# Editing a minibinder against ribosomal protein uS11

The target is small ribosomal subunit protein uS11 from Liberibacter.

Target sequence: MPKVEPVRIRNRERKNITSGIAYIESTFNNTRITITDVHGNTIAWSSPKVVGFSGSRKNSPFAAQVATEDCSKKAQAHGMSLLEVKVTGLGAGRDSAMRALRAIGFVIVSIRDITMIAHNGCRPRKRRRI

Starting binder sequence: HHHHQQQQRAAAAVAKGAEAEIDENGELVVHFLKPDLPYDAMIDFFIYLRRRLAGFSREEKLRRLRRIMRELRAQ

Co-folded model of the target and the binder:
């Protein structure tokens, strides 16, 4: 008899991170995609370099699409289906990355532009006393 | 051909299923209340609003956004 009994929800920590946040950071040189849970814990990230693009091809909309698909597959493995999308930057891959999220099958509940200080909060600057 | 009219009809349909606001930093936020809208239309709608609001102060963005949404929903 095959052991196809479904996962036991109550005791297998459903690992269903059903809702999350997709950050699309697009610069003129690159597009980075990060997907987190609702608490901000990174579930997956990717970029054109991670998926094999180099040089100026990293700036292309297609490179952003492929990187987004790569990141999204990992998030879907955790059961994610609902995303808030937060977008920053002016790079060419910004819009392509947004469209790629939907093509994978996520339900997008909101999109917003965000004002990110040129880094992810306080980039790893030494302990400044300021 | 029908790109302009199609765009306008798609934007109006999205506007009836979405809410838009300007946050305290002056940035655009769109919430989609009907997730079965055509996704490309949802993205085009966000980009459209971003373009219409670019370059204005937060206060002016608020006034323009309210006018734009009212006009789209009246279609």
């Amino acid at each position: 008899m095959p052991k196809v009994e479904p996962v036991r929800i109550r005791n297998r920590e459903r690992k269903n991170i059903t809702s999350g946040i997709a950050y699309i950071e697009s610069t003129f040189n690159n597009t980075r995609i990060t997907i987190t849970d609702v608490h901000g814990n990174t579930i997956a990230w990717s970029s054109p370099k991670v998926v094999g693009f180099s040089g100026s091809r990293k700036n292309s909309p297609f490179a952003a699409q492929v990187a987004t698909e790569d990141c999204s597959k990992k998030a879907q493995a955790h059961g994610m289906s609902l995303l808030e999308v937060k977008v920053t930057g002016l790079g060419a891959g910004r819009d392509s990355a947004m469209r790629a999220l939907r093509a994978i099958g996520f339900v997008i509940v909101s999109i917003r532009d965000i004002t990110m200080i040129a880094h992810n909060g306080c980039r790893p600057r030494k302990r400044r006393r300021i | 051909h029908h790109h302009h009219q199609q765009q306008q009809r798609a934007a109006a349909a999205v506007a009836k299923g979405a809410e838009a606001e300007i946050d305290e930093n002056g940035e655009l936020v769109v919430h989609f209340l009907k997730p079965d809208l055509p996704y490309d239309a949802m993205i085009d709608f966000f980009i459209y609003l971003r373009r219409r609001l670019a370059g204005f102060s937060r206060e002016e963005k608020l006034r323009r956004l309210r006018r734009i949404m009212r006009e789209l929903r009246a279609q």

All structures and outcomes here are computed predictions, untested by experiment.

## Round 1: F46→L

The calculation strongly disfavors F46→L, in the binder's second helix. F46 rests against target I111, R112 and D113, whereas the leucine variant cannot be placed reliably on the target. The broad aromatic ring probably fills space that leucine cannot. The starting design is kept.

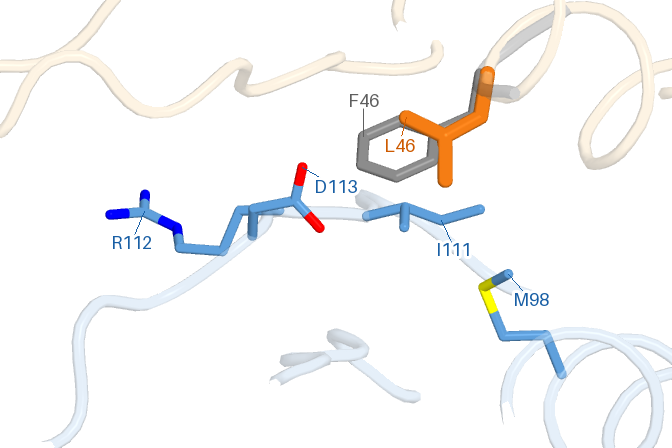
F46→L overlaid on the earlier pose, with the old side chain gray, the new one orange, and target M98, I111, R112 and D113 blue. Only one of the repeated predictions is pictured each time, with dashes for its possible hydrogen bonds; the discussion ignores those that don't recur across predictions.

## Round 2: M42→E

M42→E, in the same helix, is predicted to be advantageous. Methionine only grazes target I108, while glutamate lies against target R102 and forms a salt bridge with it. This charge pairing seems to outweigh the contact that binder Y39 loses with target R99 and R102. The variant becomes the best design so far.

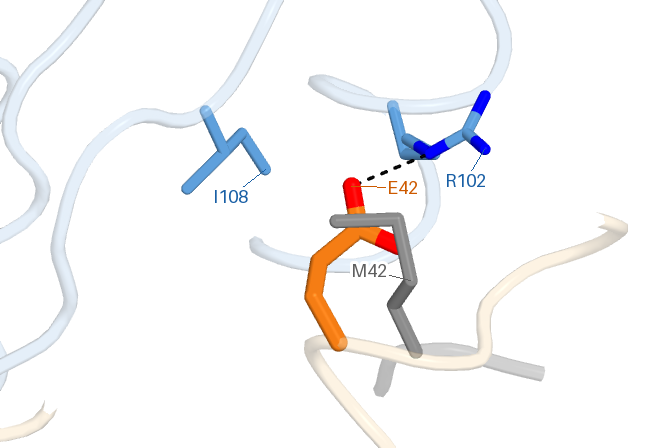
M42→E beside target R102 and I108.

## Round 3: G17→T + E27→G + P38→F

G17→T + E27→G + P38→F is predicted to be tolerated, with essentially no change. Glycine at 27, in the binder's second strand, removes a negative charge near target D113, along with most of that contact. Neither T17 nor F38 engages the target steadily.

Binder F32 and P35 gain contact along target V107 to V109, but binder D40 loses its salt bridge to target R99, and binder L37 its backbone hydrogen bond to target R102. Gains and losses may cancel. The edits are not kept.

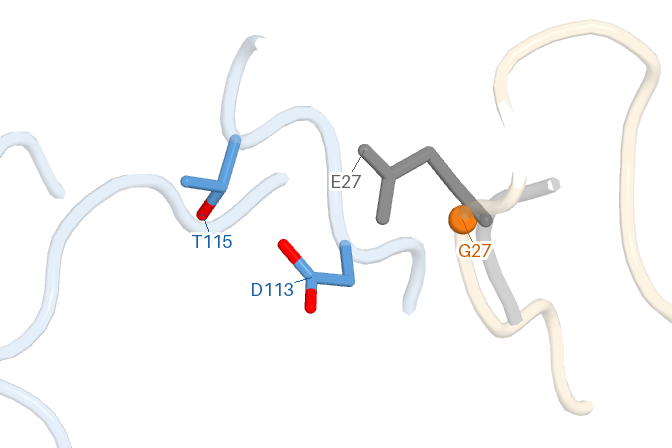
E27→G beside target D113 and T115.

## Round 4: I43→Y

With I43→Y, the design is expected to be a weaker binder. I43 projects from the second helix onto target M98, R99 and I108. Tyrosine keeps M98 and hydrogen bonds to target D95, but binder I47 and R50 lose their packing against the target helix. The larger ring may hold the helices apart. I43 stays.

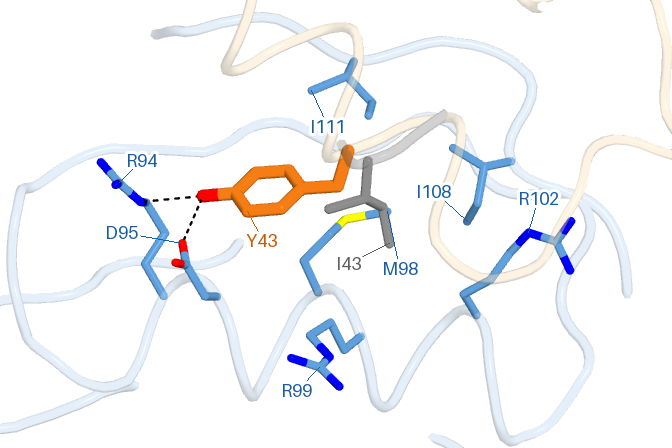
I43→Y among target residues including D95, M98, R99 and I108.

## Round 5: L28→Y

L28→Y, in the second strand, is predicted to be severely damaging. The backbone hydrogen bond to target D113 survives, and the ring adds contact with that residue. Meanwhile, binder I47 leaves target M98 and binder F46 reaches target V87. Tyrosine may disturb the nearby packing, but these shifts hardly explain so large a loss. The edit is dropped.

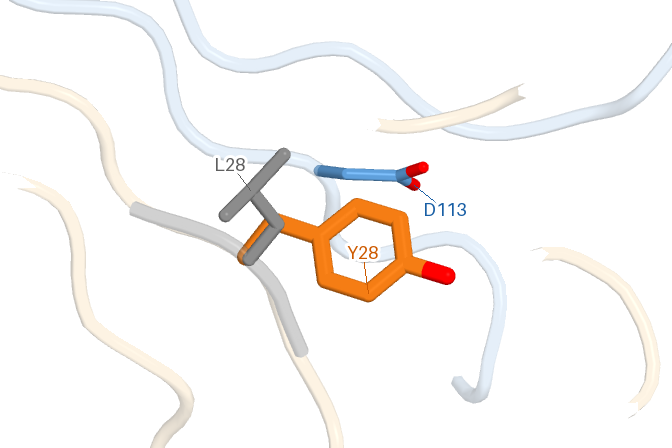
L28→Y next to target D113.

## Round 6: E27→R + D40→W + F46→Y

E27→R + D40→W + F46→Y is disfavored by the calculation. R27 removes the like-charge pairing with target D113. W40 lies against target R99 and R102 but cannot keep aspartate's salt bridge to R99. Y46 retains target I111 while trading R112 and D113 for V87 and M98. Either the missing bridge or the shifted ring could be costly, and none of the edits is kept.

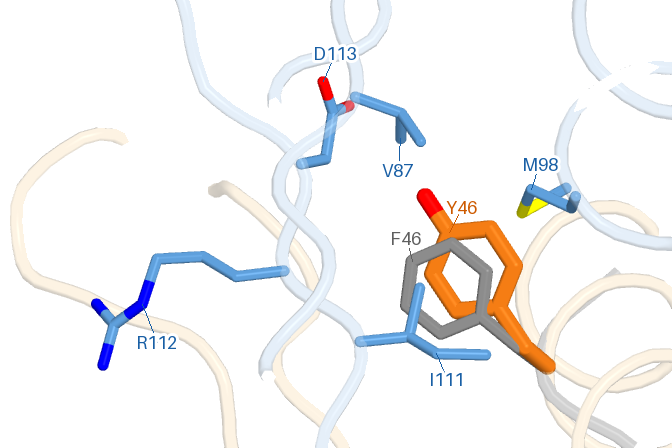
F46→Y with target V87, M98, I111, R112 and D113.

## Round 7: I43→E

I43→E is expected to give a weaker binder. Glutamate still meets target M98 and R99 and exchanges I108 for R102, yet forms no salt bridge with either arginine. Taken with the tyrosine result, this suggests that position 43 suits a compact hydrophobic side chain despite the positive charges nearby. Isoleucine remains.

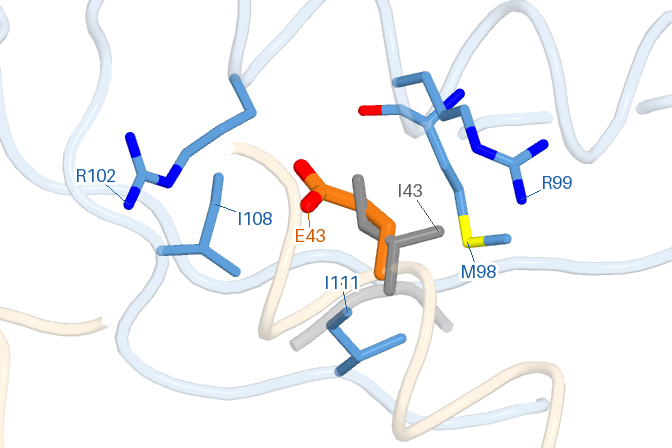
I43→E near target M98, R99, R102 and I108.

## Round 8: E27→W + L37→M + D40→G

The calculation disfavors E27→W + L37→M + D40→G. W27 covers target D113 and T115 and hydrogen bonds to the latter, while M37 preserves the backbone bond to target R102. G40 gives up the salt bridge to target R99, and binder H31 loses contact with target S110. That bridge also vanishes in round 3 at no net cost, so it may not be the whole explanation. The set is discarded.

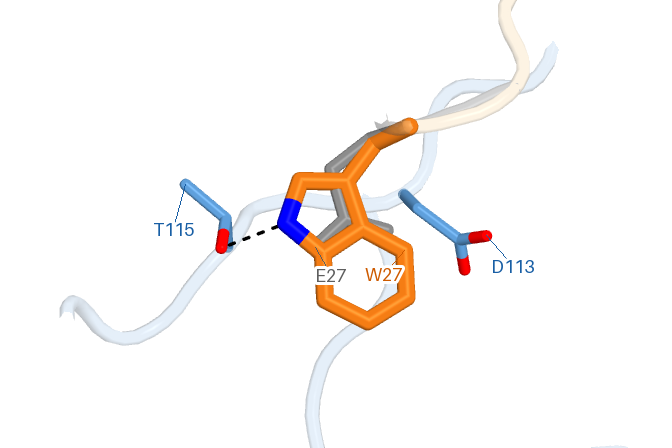
E27→W by target D113 and T115, with the old binder overlaid on the new pose.

## Round 9: E27→Y

E27→Y is predicted to be tolerated, leaving the design about level. Tyrosine lies along target D113 and T115 without bringing a negative charge near D113. Since this yields no clear benefit, the apparent repulsion is probably a minor burden. E27 is retained.

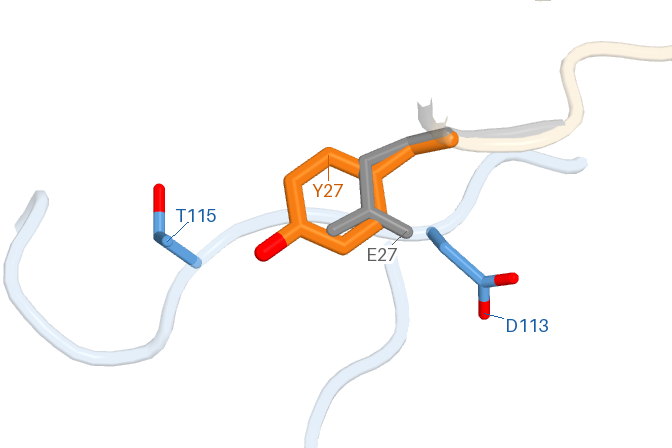
E27→Y alongside target D113 and T115.

## Round 10: L28→A

A weaker binder is expected from L28→A. The backbone hydrogen bond to target D113 disappears, and alanine only skims the target strand. Binder F46, I47 and R50 also lose packing against target D113, M98 and R94, respectively. With both alanine and tyrosine disfavored, leucine's size may help seat the binder's strand and helix together on the target. L28 stays.

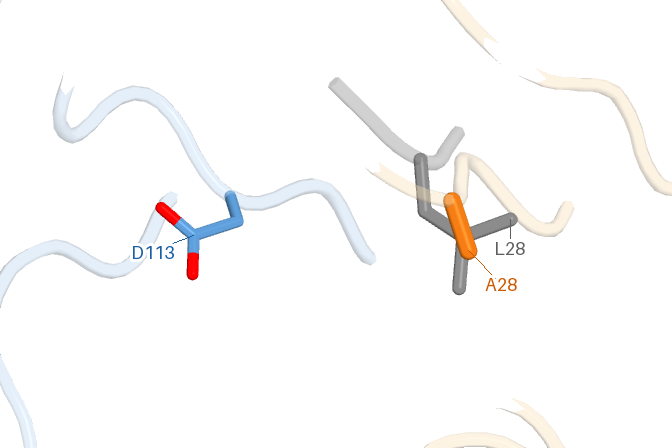
L28→A next to target D113.

## Round 11: G17→H + D36→N + Y39→G

G17→H + D36→N + Y39→G is favored by the calculation. In the loop before the second helix, Y39 only brushes target R102, whereas G39 makes a backbone hydrogen bond to it. Glycine's flexibility may let the loop turn toward the arginine.

N36 comes just within reach of R102, and H17, in the first helix, has no lasting target contact. Binder F32 gains target I108, while binder E42 loses packing against R102 but keeps its salt bridge. No single edit can be credited, and all three pass into the best design so far.

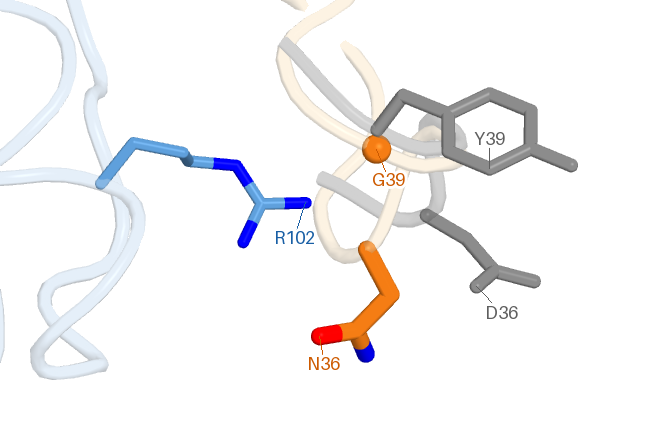
Y39→G and D36→N around target R102.

## Round 12: L28→G + N36→L + R50→S

L28→G + N36→L + R50→S is predicted to be damaging. G28 keeps the backbone bond to target D113, and L36 finds target V107. R50 lies against target R94 and, despite their like charges, forms salt bridges with target D95 and D113. The short, neutral serine loses all of this. That is a plausible cost, although removing the L28 side chain may also matter. The edits are set aside.

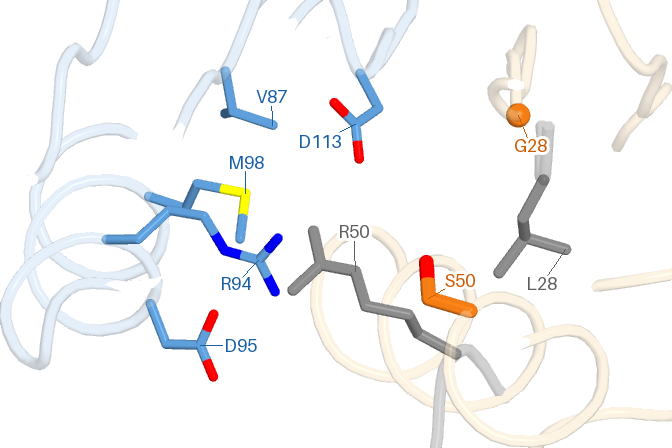
R50→S and L28→G with target residues including R94, D95 and D113.

## Round 13: G39→F + E42→S + D44→L

G39→F + E42→S + D44→L is expected to produce a much weaker binder. F39 loses the backbone bond to target R102, S42 loses the salt bridge to it, and L44 loses the bridge to target R99. Stripping polar partners from these arginines probably loosens the helix, consistent with binder I43 leaving target R102 and binder I47 leaving target M98. Nothing carries forward.

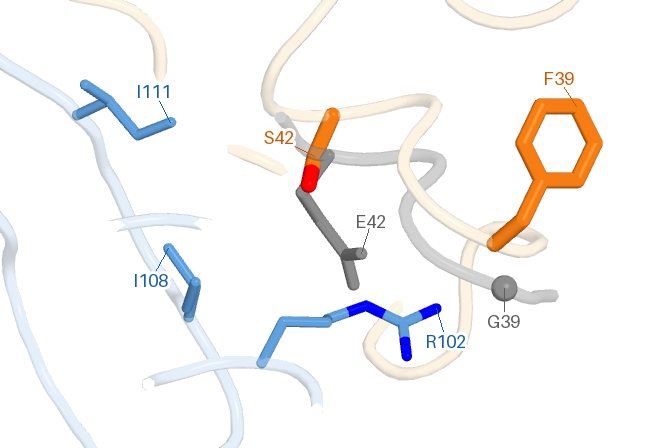
G39→F and E42→S near target R102, I108 and I111.

## Round 14: V30→S + F46→L + R50→A

The calculation heavily disfavors V30→S + F46→L + R50→A. S30 maintains valine's backbone pairing with target I111. L46 touches target M98 and I111 but misses R112 and D113, and A50 loses the salt bridges to target D95 and D113. F46→L is severely damaging alone in round 1 and could account for much of this, leaving the other edits' share unknown. All are rejected.

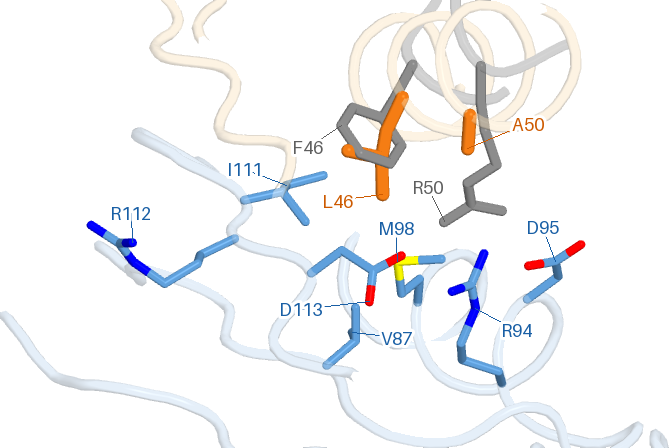
F46→L and R50→A with target residues including D95, M98, I111 and D113.

## Round 15: D23→A + F46→L + I47→R

D23→A + F46→L + I47→R is predicted to be highly damaging. Position 23, in the first strand, has only marginal target contact before and after. R47 replaces isoleucine's packing against target D95 and M98 with a salt bridge to D95, but sits near the like charge of target R99. L46 again misses target R112 and D113.

Binder E27 also gains a salt bridge to target R112 while losing its hydrogen bond to T115. The new charge pairs apparently cannot make up for the lost packing, and the edits are dropped.

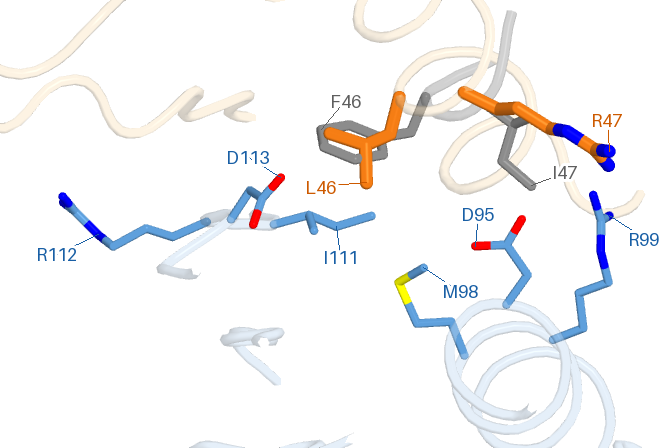
F46→L and I47→R facing target D95, M98, R99 and I111 to D113.

## Round 16: E42→N

E42→N is predicted to be tolerated, with no appreciable change. Asparagine loses the salt bridge to target R102, while binder P35 and F46 gain contact with target V107 and V87, respectively. This qualifies round 2: the backbone bonds from binder L37 and G39 may now hold R102 well enough, or some of the earlier gain may come from removing methionine. E42 is kept.

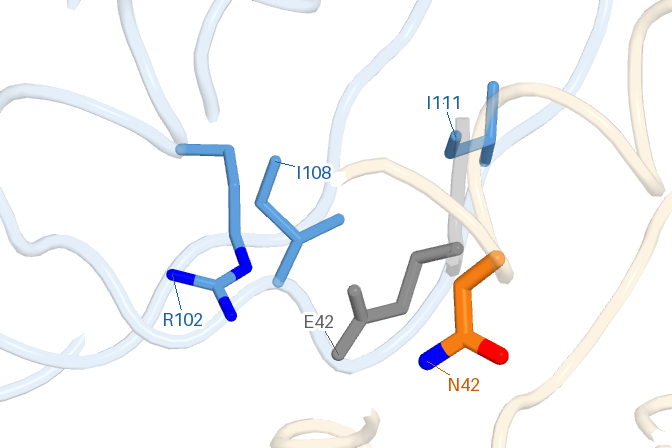
E42→N near target R102, I108 and I111.

## The final design

The best design overall comes from round 11 and carries G17→H + D36→N + Y39→G + M42→E. The calculation strongly favors it over the start, and its interface is predicted with confidence.

Final binder sequence: HHHHQQQQRAAAAVAKHAEAEIDENGELVVHFLKPNLPGDAEIDFFIYLRRRLAGFSREEKLRRLRRIMRELRAQ

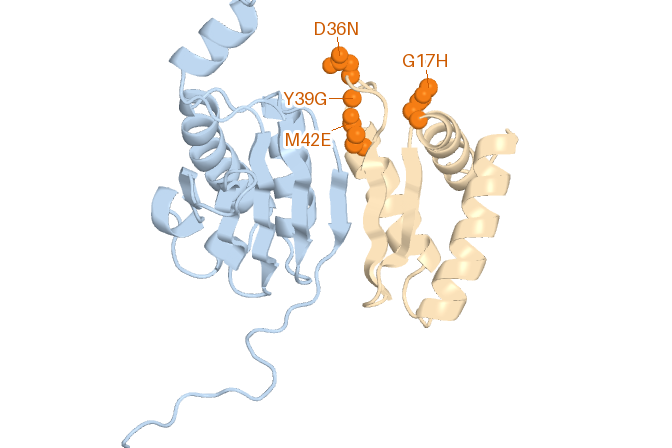
The final complex, with the target pale blue, the binder pale orange, and side chains that differ from the start as orange spheres.

## What this target wants from a binder

The predictions favor a strand paired along the target's own, with the backbones of binder L28, V30 and F32 bonded to target D113, I111 and V109. Side chains matter even here, since leucine at 28 is preferred to both alanine and tyrosine. Position 27 is more permissive and accepts tyrosine in place of glutamate.

On the binder's helix, they favor a hydrophobic center: compact I43 and, less certainly, I47 against target M98, with the ring of F46 across target I111 to D113.

Around that center, the favored design supplies polar partners. Binder D40 and D44 pair with target R99, and binder R50 with target D95 and D113, although these positions are edited only in combinations. Target R102 is met by the loop backbone at binder L37 and G39 and by E42, where neutral asparagine serves about as well.

The predictions argue against shrinking F46 to leucine, resizing L28, putting bulk or negative charge at 43, or removing several partners of the target's arginines at once. An added hydrogen bond or salt bridge is unlikely to help when it costs the central packing.